# Substitutions in a minibinder against ApaG

## The starting design

The starting design was a 64-residue helical minibinder modelled against the protein ApaG. All structures and effects on binding described here came from computation, not experiment.

Target sequence: MDEQWQELKGLSVQVSEVLYVPTLEAPEEKPHPFVYFVDIINDSDEQVTLHGRKWVVREHNGETTVLEGDGIVGQRPVLPPKDRYSYNSYHVLAGSGTACGAFYGVTDSGRRVFVAIPEFGMAVPDWV

Starting binder: EISFKKLVRIIKQLIRLIFRNNKEIPEEFYDYFMKEIKKADEEELEEMYEVFKEIVKEFQEKLQ

The predicted pose of the binder on its target:
């Protein structure tokens, strides 16, 4: 399928907080969970339904993990004009790293749109 | 072996996560818990840690 993804003026993402939460269950090889809080802000005149995401997680050791799929935490949020969708989730890392990515959706008019997730850091605290 | 300082830091992160996920809890309770951490002895901190850890454990399925 020919993918013609375009940005939508007024659709943005912010990551408002990142917490290191070491009590979350995590695999032995990636023992450092980071909870991140995301706001997806639709400051446009169009309704957008979000249906997919892509995450690129880069660890300082050089490892890169790409995570992509349908839905956003199991949901397909509908964002009317001048509305927002907020959620939190987590990544598990072997050490410190960064994350970036995109969300994907469709407007009421059928246009395929995407919105970039600004890069954010995930630093294992010094006291660990 | 969790040092006293590590324990305090972990408890604060757990409380922050809980409050971010439960907006119905009044903000003044956040300040209350921060003050209680400062007063707590080691046994009280360990009790707080276990309580908040279990609450967050229940959240983890919802965070995915």
């Amino acid at each position: 399928m020919d993918e013609q993804w375009q940005e939508l003026k007024g659709l943005s993402v912010q990551v408002s907080e990142v917490l290191y939460v070491p009590t979350l269950e995590a695999p032995e090889e990636k023992p450092h969970p980071f909870v991140y809080f995301v706001d997806i802000i639709n400051d446009s005149d169009e309704q957008v339904t979000l249906h997919g995401r892509k995450w690129v997680v880069r660890e300082h050791n050089g490892e890169t993990t790409v995570l992509e799929g349908d839905g956003i935490v199991g949901q397909r949020p509908v964002l009317p004009p001048k509305d927002r969708y907020s959620y939190n989730s987590y990544h598990v890392l072997a050490g410190s790293g960064t994350a970036c990515g995109a969300f994907y959706g469709v407007t009421d008019s059928g246009r395929r749109v995407f919105v970039a997730i600004p890069e954010f850091g995930m630093a294992v605290p010094d006291w660990v | 072996e969790i040092s006293f300082k590590k324990l305090v830091r972990i408890i604060k992160q757990l409380i922050r996560l809980i409050f971010r996920n439960n907006k119905e809890i009044p903000e003044e309770f956040y300040d209350y818990f921060m003050k209680e951490i400062k007063k707590a002895d080691e046994e009280e901190l360990e009790e707080m840690y276990e309580v908040f850890k279990e609450i967050v454990k229940e959240f983890q399925e919802k965070l995915q």

Helix 1 of the binder ran from the target's Trp127, past loop residues Pro22 and Thr23, onto a strand surface bearing Leu19, Val21, Val35 and Phe37. Its Arg16 and Arg20 formed salt bridges with target Glu17. Helix 3 and the binder's tail lay against target residues Thr23 to Glu25 and Asn88 to Tyr90.

Each round altered the template, meaning the best design so far, which was replaced only when a variant improved on it.

## Round 1: I10V and L17I

The I10V/L17I variant was predicted to associate far less readily than the template. In helix 1, Ile10 had rested against target Pro22 and Trp127, and Leu17 against target Leu19, Val21 and Val35. The variant could not be placed reliably on ApaG. Valine shortens the first side chain and isoleucine moves the branch of the second toward the backbone, so either might have spoiled the fit.

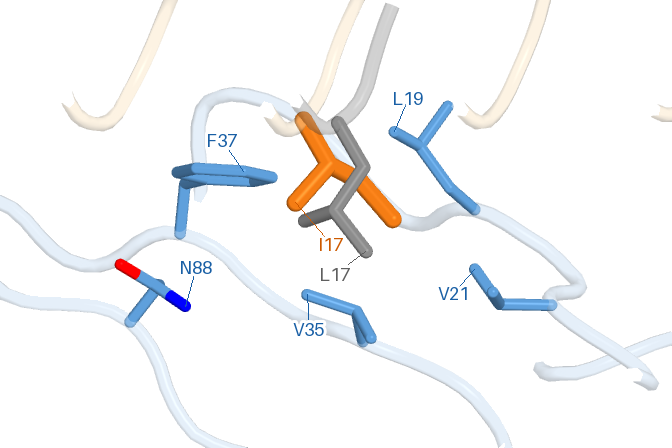
L17I near target Leu19, Val21 and Val35, with the old side chain gray, the new one orange and target residues blue. These views use one predicted model apiece and draw its polar contacts as dashes; a bond that most other predictions lack is treated as absent in the text.

## Round 2: V56I

With V56I, the binder was expected to bind worse. Val56, in helix 3, had only grazed target Val21, Thr23 and Leu24, whereas the larger isoleucine packed against Leu24. The contacts did not explain the loss, a reminder that added packing need not improve an interface.

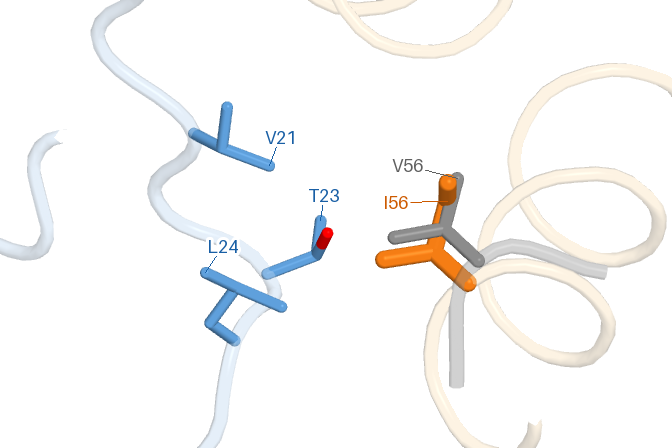
V56I beside target Val21, Thr23 and Leu24.

## Round 3: L63I

Judged against the template, the modelled hold of L63I was neither firmer nor looser. At the end of helix 3, both isomers lay against target Asn88 and Tyr90 and made a backbone hydrogen bond to Ser89. Moving the branch apparently mattered little here.

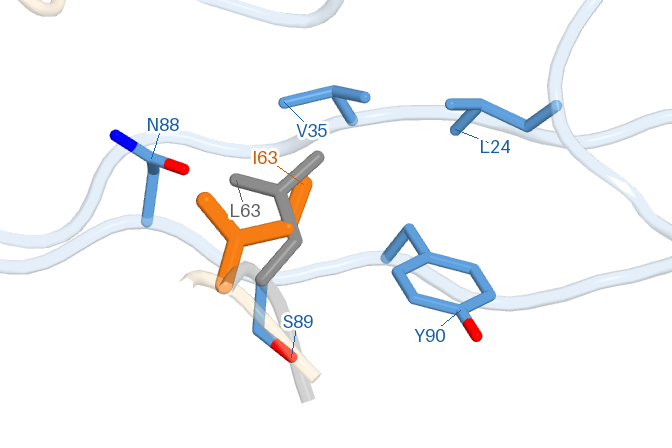
L63I beside target Asn88, Ser89 and Tyr90.

## Round 4: R20T

R20T greatly weakened the predicted interaction. The binder's Arg20 had hydrogen-bonded to target Ser16, paired with Glu17 and leaned on Phe37. With threonine, no dependable binding arrangement emerged. This short, neutral side chain probably lacked both the reach and the charge that the site favored.

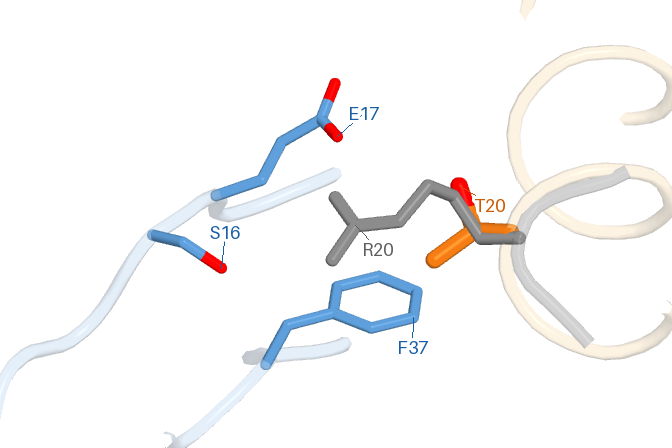
R20T near target Ser16, Glu17 and Phe37, with the variant laid onto the earlier design's pose.

## Round 5: R9E and L17I

In the model, R9E with L17I appeared to leave the binder far worse at binding. Its Arg9 had lain against target Trp127, and its Leu17 against the hydrophobic strand surface, but the variant's position was uncertain. Isoleucine at 17, shared with round 1, was a suspect, although reversing the charge beside an aromatic ring could also have contributed.

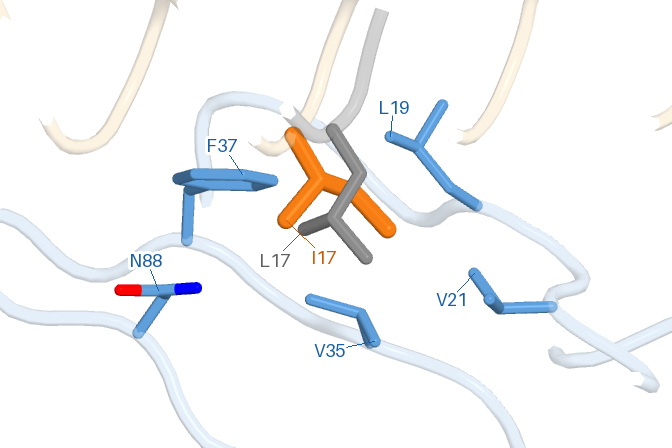
L17I among target Leu19, Val21, Val35 and Phe37.

## Round 6: I10T and L14M

The I10T/L14M variant was predicted to associate far more readily and became the template. In helix 1, the smaller, polar Thr10 kept isoleucine's contact with target Pro22 but gave up Trp127. Met14 packed against target Thr23, as leucine had.

Elsewhere, the binder's Lys5, Gln13 and Val56 gained contacts with target Trp127, Tyr20 and Leu24, respectively. The pair may have let the helices settle more closely against ApaG, but neither substitution could be credited alone.

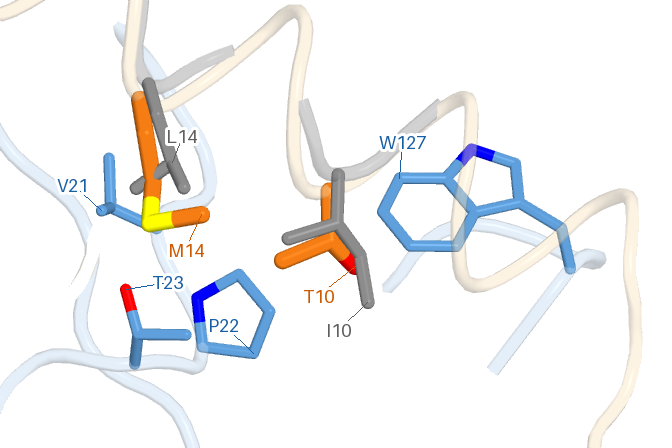
I10T and L14M beside target Pro22, Thr23 and Trp127.

## Round 7: R9Q and T10I

With R9Q and T10I, the binder was expected to bind about as well as before. Gln9 lay against target Trp127 as arginine had, and Ile10 touched that ring as well as Pro22. Meanwhile, the binder's Lys5 left Trp127, and its Lys57 lost a salt bridge to target Glu25. Threonine at 10 thus seemed dispensable, hinting that Met14 mattered more in round 6, though R9Q complicated the comparison.

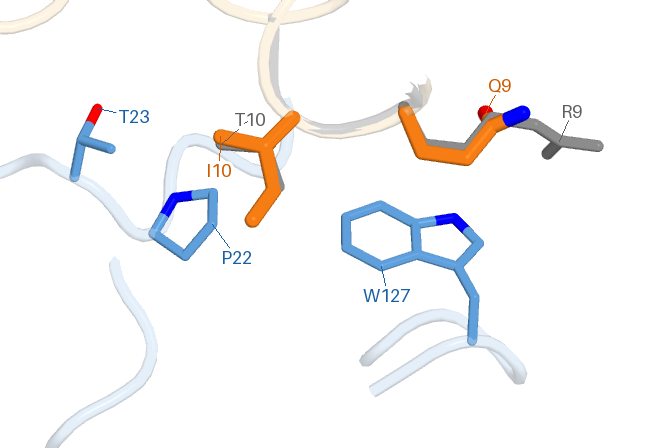
T10I and R9Q beside target Pro22, Thr23 and Trp127.

## Round 8: R9Q and R20K

The modelled hold of R9Q/R20K was about as firm as the template's. The binder's Gln9 again met target Trp127. Its Lys20 preserved the salt bridge to target Glu17 and the packing on Phe37, but not the hydrogen bond to Ser16. Binder Arg16 also lost its packing on Glu17, and Lys57 its pairing with target Glu25. A long, positive side chain seemed sufficient at position 20.

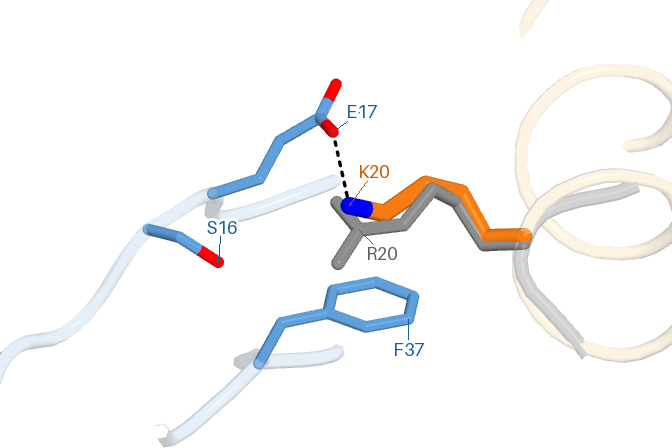
R20K beside target Ser16, Glu17 and Phe37.

## Round 9: E28K

E28K left the predicted interaction essentially unchanged. Neither glutamate nor lysine at this helix 2 position made steady contact with ApaG, which probably explained why a charge reversal was tolerated. The binder's Leu17 picked up a contact with target Phe37, without evident benefit.

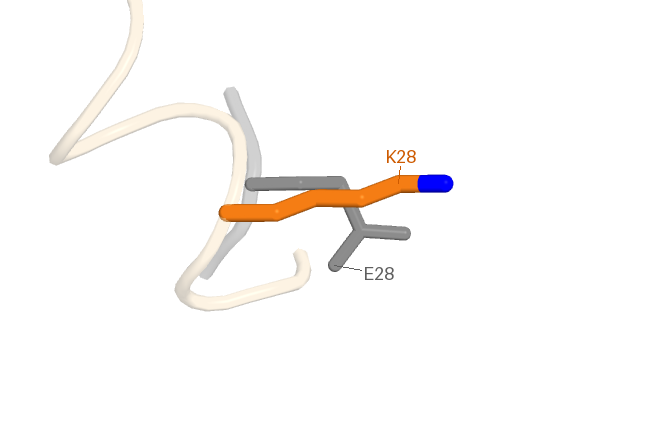
E28K, with no target residue close enough to be drawn.

## Round 10: L17I and R20V

In the model, L17I with R20V appeared to make binding far worse. The template's Leu17 had covered target Val21 and Val35, while its Arg20 engaged Ser16, Glu17 and Phe37. No trustworthy complex was obtained for the variant. Losing the long cation could have sufficed, as round 4 suggested, so the share due to isoleucine remained unknown.

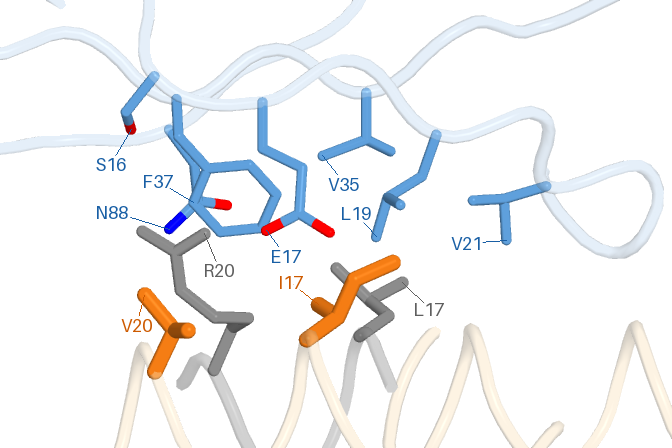
L17I and R20V near target Glu17, Val21, Val35 and Phe37.

## Round 11: T10M and L63N

The T10M/L63N variant was predicted to associate less readily. The binder's residue 10 shifted its contact from target Pro22 to Thr23. Its Asn63 made a backbone hydrogen bond to target Ser89 but lacked leucine's packing on Tyr90.

Binder Phe59 gained contacts with target Leu24, Val35 and Asn88, while Lys5, Arg16 and Lys53 each lost packing on ApaG. A small polar residue may have suited the Tyr90 surface poorly, but Met10 could equally have disturbed helix 1.

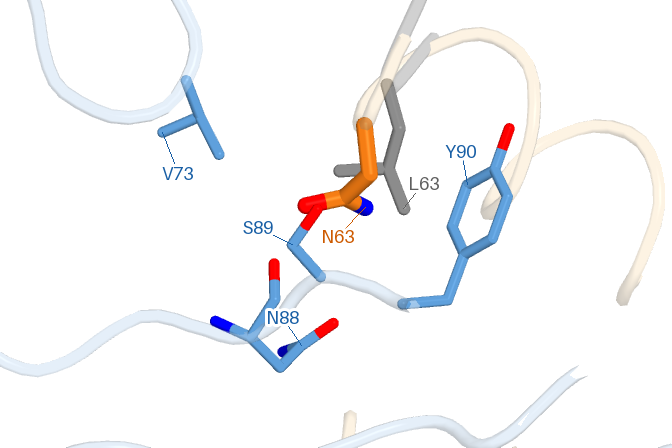
L63N beside target Asn88, Ser89 and Tyr90.

## Round 12: L63M

With L63M, the binder was expected to bind better, and this variant became the template. Its Leu63 had packed only against target Tyr90. Methionine also reached Leu24, Val35, Asn88 and Ser89, with a backbone hydrogen bond to Ser89. The longer, unbranched chain probably fitted a hydrophobic recess that neither leucine nor isoleucine had filled.

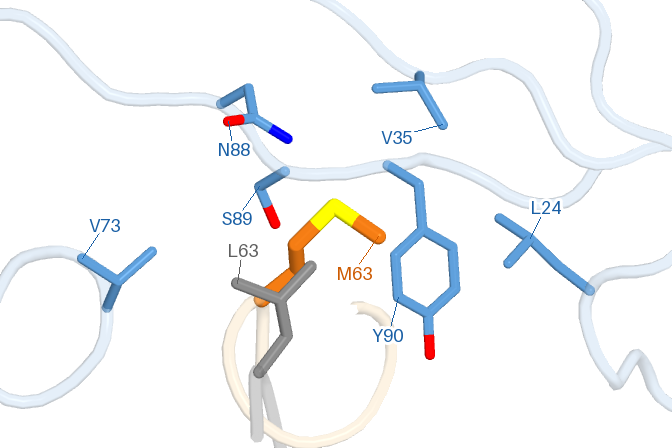
L63M among target Leu24, Val35, Asn88, Ser89 and Tyr90.

## Round 13: T10V and Q60H

The modelled hold of T10V/Q60H was far looser than the template's. The binder's Thr10 had touched target Pro22. Its Gln60, in helix 3, had packed against target Leu24, Glu25 and Tyr90, hydrogen-bonding to the Glu25 backbone and to Tyr90. The variant's placement was unreliable. Histidine may have been unable to reproduce those bonds, although valine at 10 had also accompanied the loss in round 1.

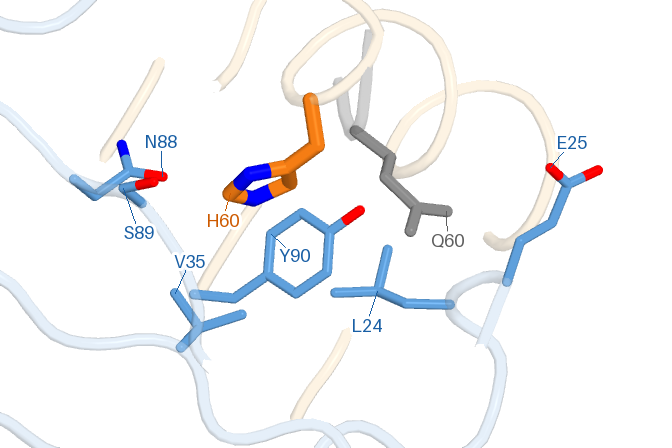
Q60H near target Leu24, Glu25 and Tyr90.

## Round 14: R20M and M63L

Together, R20M and M63L greatly weakened the predicted interaction. The binder's Met20 lay against target Glu17 and Phe37 but made neither the salt bridge nor the Ser16 hydrogen bond. Leu63 reached only target Asn88 and Tyr90. Binder Gln13 left target Tyr20, and binder Asn21 and Gln64 lost hydrogen bonds to target Asn88 and Tyr90, respectively.

Undoing round 12 presumably explained part of the loss. The remainder suggested that length without charge was inadequate at position 20.

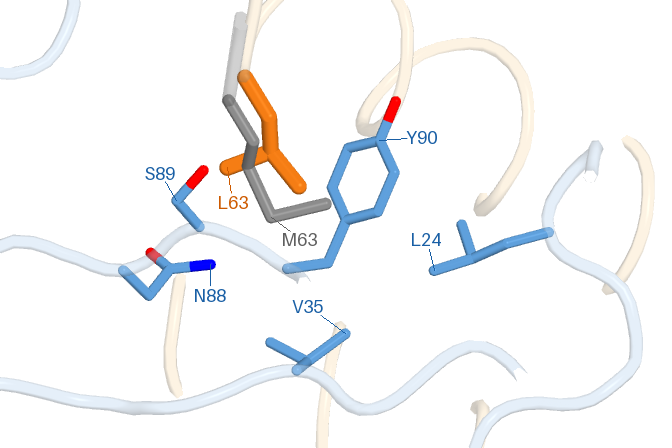
M63L among target Leu24, Val35, Asn88 and Tyr90.

## Round 15: Q60F and Q64M

In the model, Q60F with Q64M appeared to leave the binder worse at binding. Phe60 spread over target Leu24, Val35 and Asn88 to Tyr90 but could not make glutamine's hydrogen bonds. The terminal Met64 only brushed Tyr90, to which Gln64 had been hydrogen-bonded. Binder Val56 lost target Leu24, and Met63 lost both Leu24 and Val35. The ring seemed to compete with methionine for the same surface, though the missing polar bonds may also have mattered.

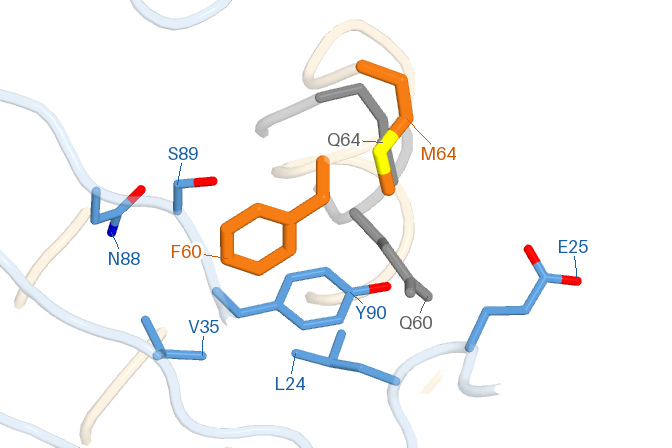
Q60F and Q64M near target Leu24, Glu25, Val35 and Tyr90.

## Round 16: R20A and M63Y

The R20A/M63Y variant was predicted to associate far less readily. The binder's Ala20 retained contact with target Phe37 but none with Ser16 or Glu17. Its Tyr63 hydrogen-bonded to target Asn88 and lay along Asn88 to Tyr90, yet missed Leu24 and Val35 and lost the backbone bond to Ser89. Both the absent charge and the ring's poorer fit were plausible causes.

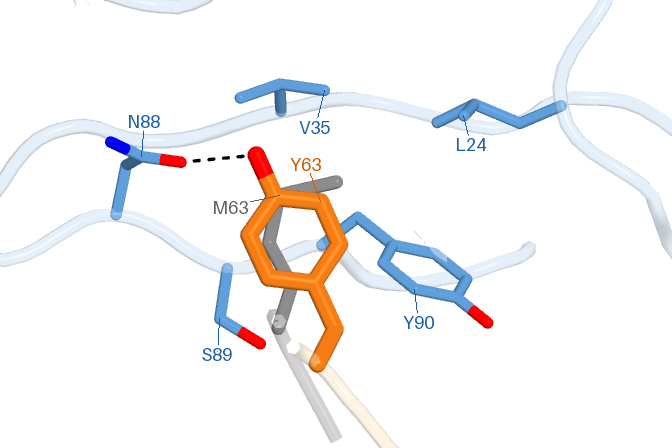
M63Y near target Leu24, Val35, Asn88 and Tyr90.

## Round 17: L17F

With L17F, the binder was expected to bind worse. Phenylalanine kept leucine's contacts with target Val21 and Val35 but lost Phe37. On helix 3, the binder's Met63 withdrew from target Leu24 and Val35 and lost its backbone bond to Ser89. Since binder residues 17 and 63 had both touched Val35, the bulkier ring probably crowded their shared site.

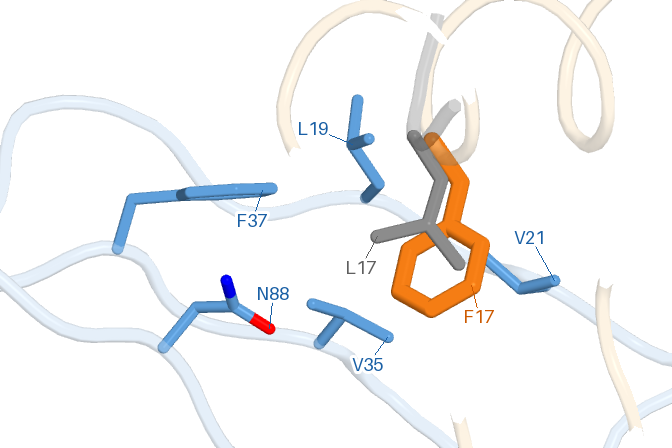
L17F among target Val21, Val35 and Phe37.

## Round 18: K6V and L17Y

The modelled hold of K6V/L17Y was far looser than the template's. In helix 1, Val6 still touched target Trp127, as lysine had. Tyr17 behaved like phenylalanine, keeping target Val21 and Val35 but losing Phe37, while binder Met63 gave up the same contacts as in round 17. Crowding again seemed likely, and the larger penalty could have come from the hydroxyl or from K6V.

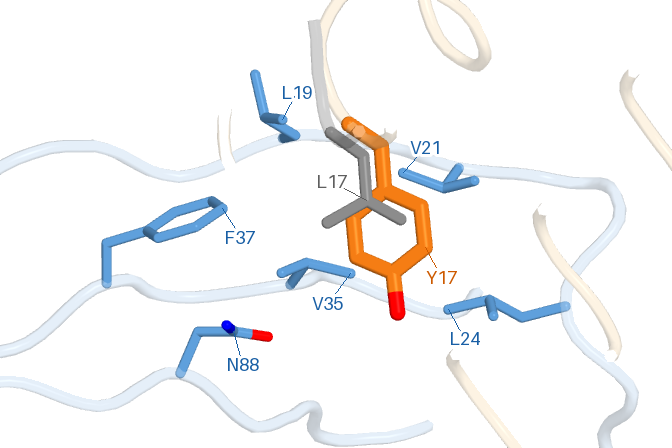
L17Y among target Val21, Val35 and Phe37.

## Round 19: N21D

N21D greatly weakened the predicted interaction. Aspartate at this helix 1 position kept asparagine's hydrogen bond to target Asn88, although the binder's Met63 lost its backbone bond to Ser89. These contacts hardly explained so large an effect. One possibility was the cost of partly burying a negative charge near target Phe37.

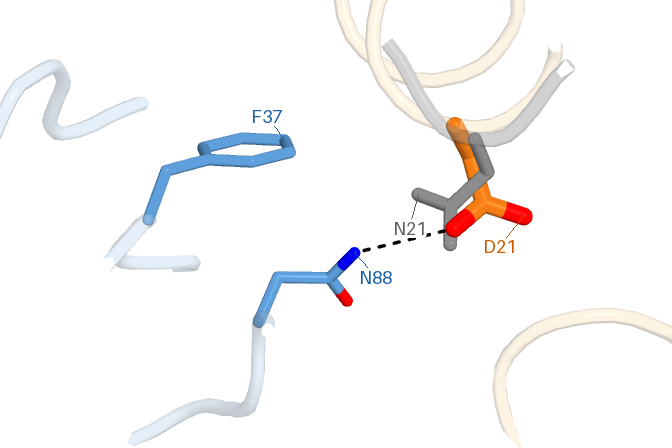
N21D beside target Phe37 and Asn88.

## The final design

The best design was the template from round 12, carrying I10T, L14M and L63M. It was predicted to bind far better than the starting design, with a confidently modelled interface.

Final binder: EISFKKLVRTIKQMIRLIFRNNKEIPEEFYDYFMKEIKKADEEELEEMYEVFKEIVKEFQEKMQ

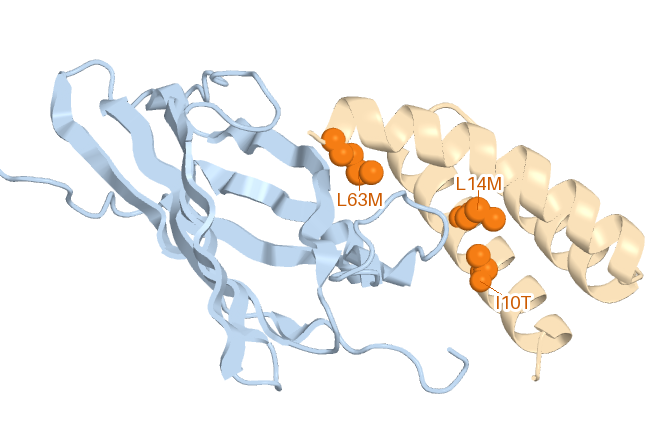
The final complex, with ApaG pale blue, the binder pale orange and the side chains changed by I10T, L14M and L63M as orange spheres.

## What the predictions favored against ApaG

On helix 1, the predictions favored a long, positive side chain at binder position 20, facing target Glu17 and Phe37. Arginine or lysine served, whereas every variant with a neutral residue there fared far worse. Leucine suited position 17, over target Val21 and Val35, and neutral asparagine suited position 21, beside target Asn88. Thr10 with Met14 was favored along the target's Pro22–Thr23 loop, although isoleucine at 10 was tolerated alongside Gln9.

At the other end of the binder, the predictions favored flexible, hydrophobic methionine at 63, reaching target Leu24, Val35 and Tyr90. They also supported keeping valine at 56 and the hydrogen-bonding glutamines at 60 and 64.

The clearest things to avoid were losing the charge at 20, adding an acid at 21, and placing an aromatic ring at 17 or isoleucine at 56. Isoleucine at 17, valine at 10 and rings at 60 or 63 were also suspect, but had been tried only in combination with other substitutions.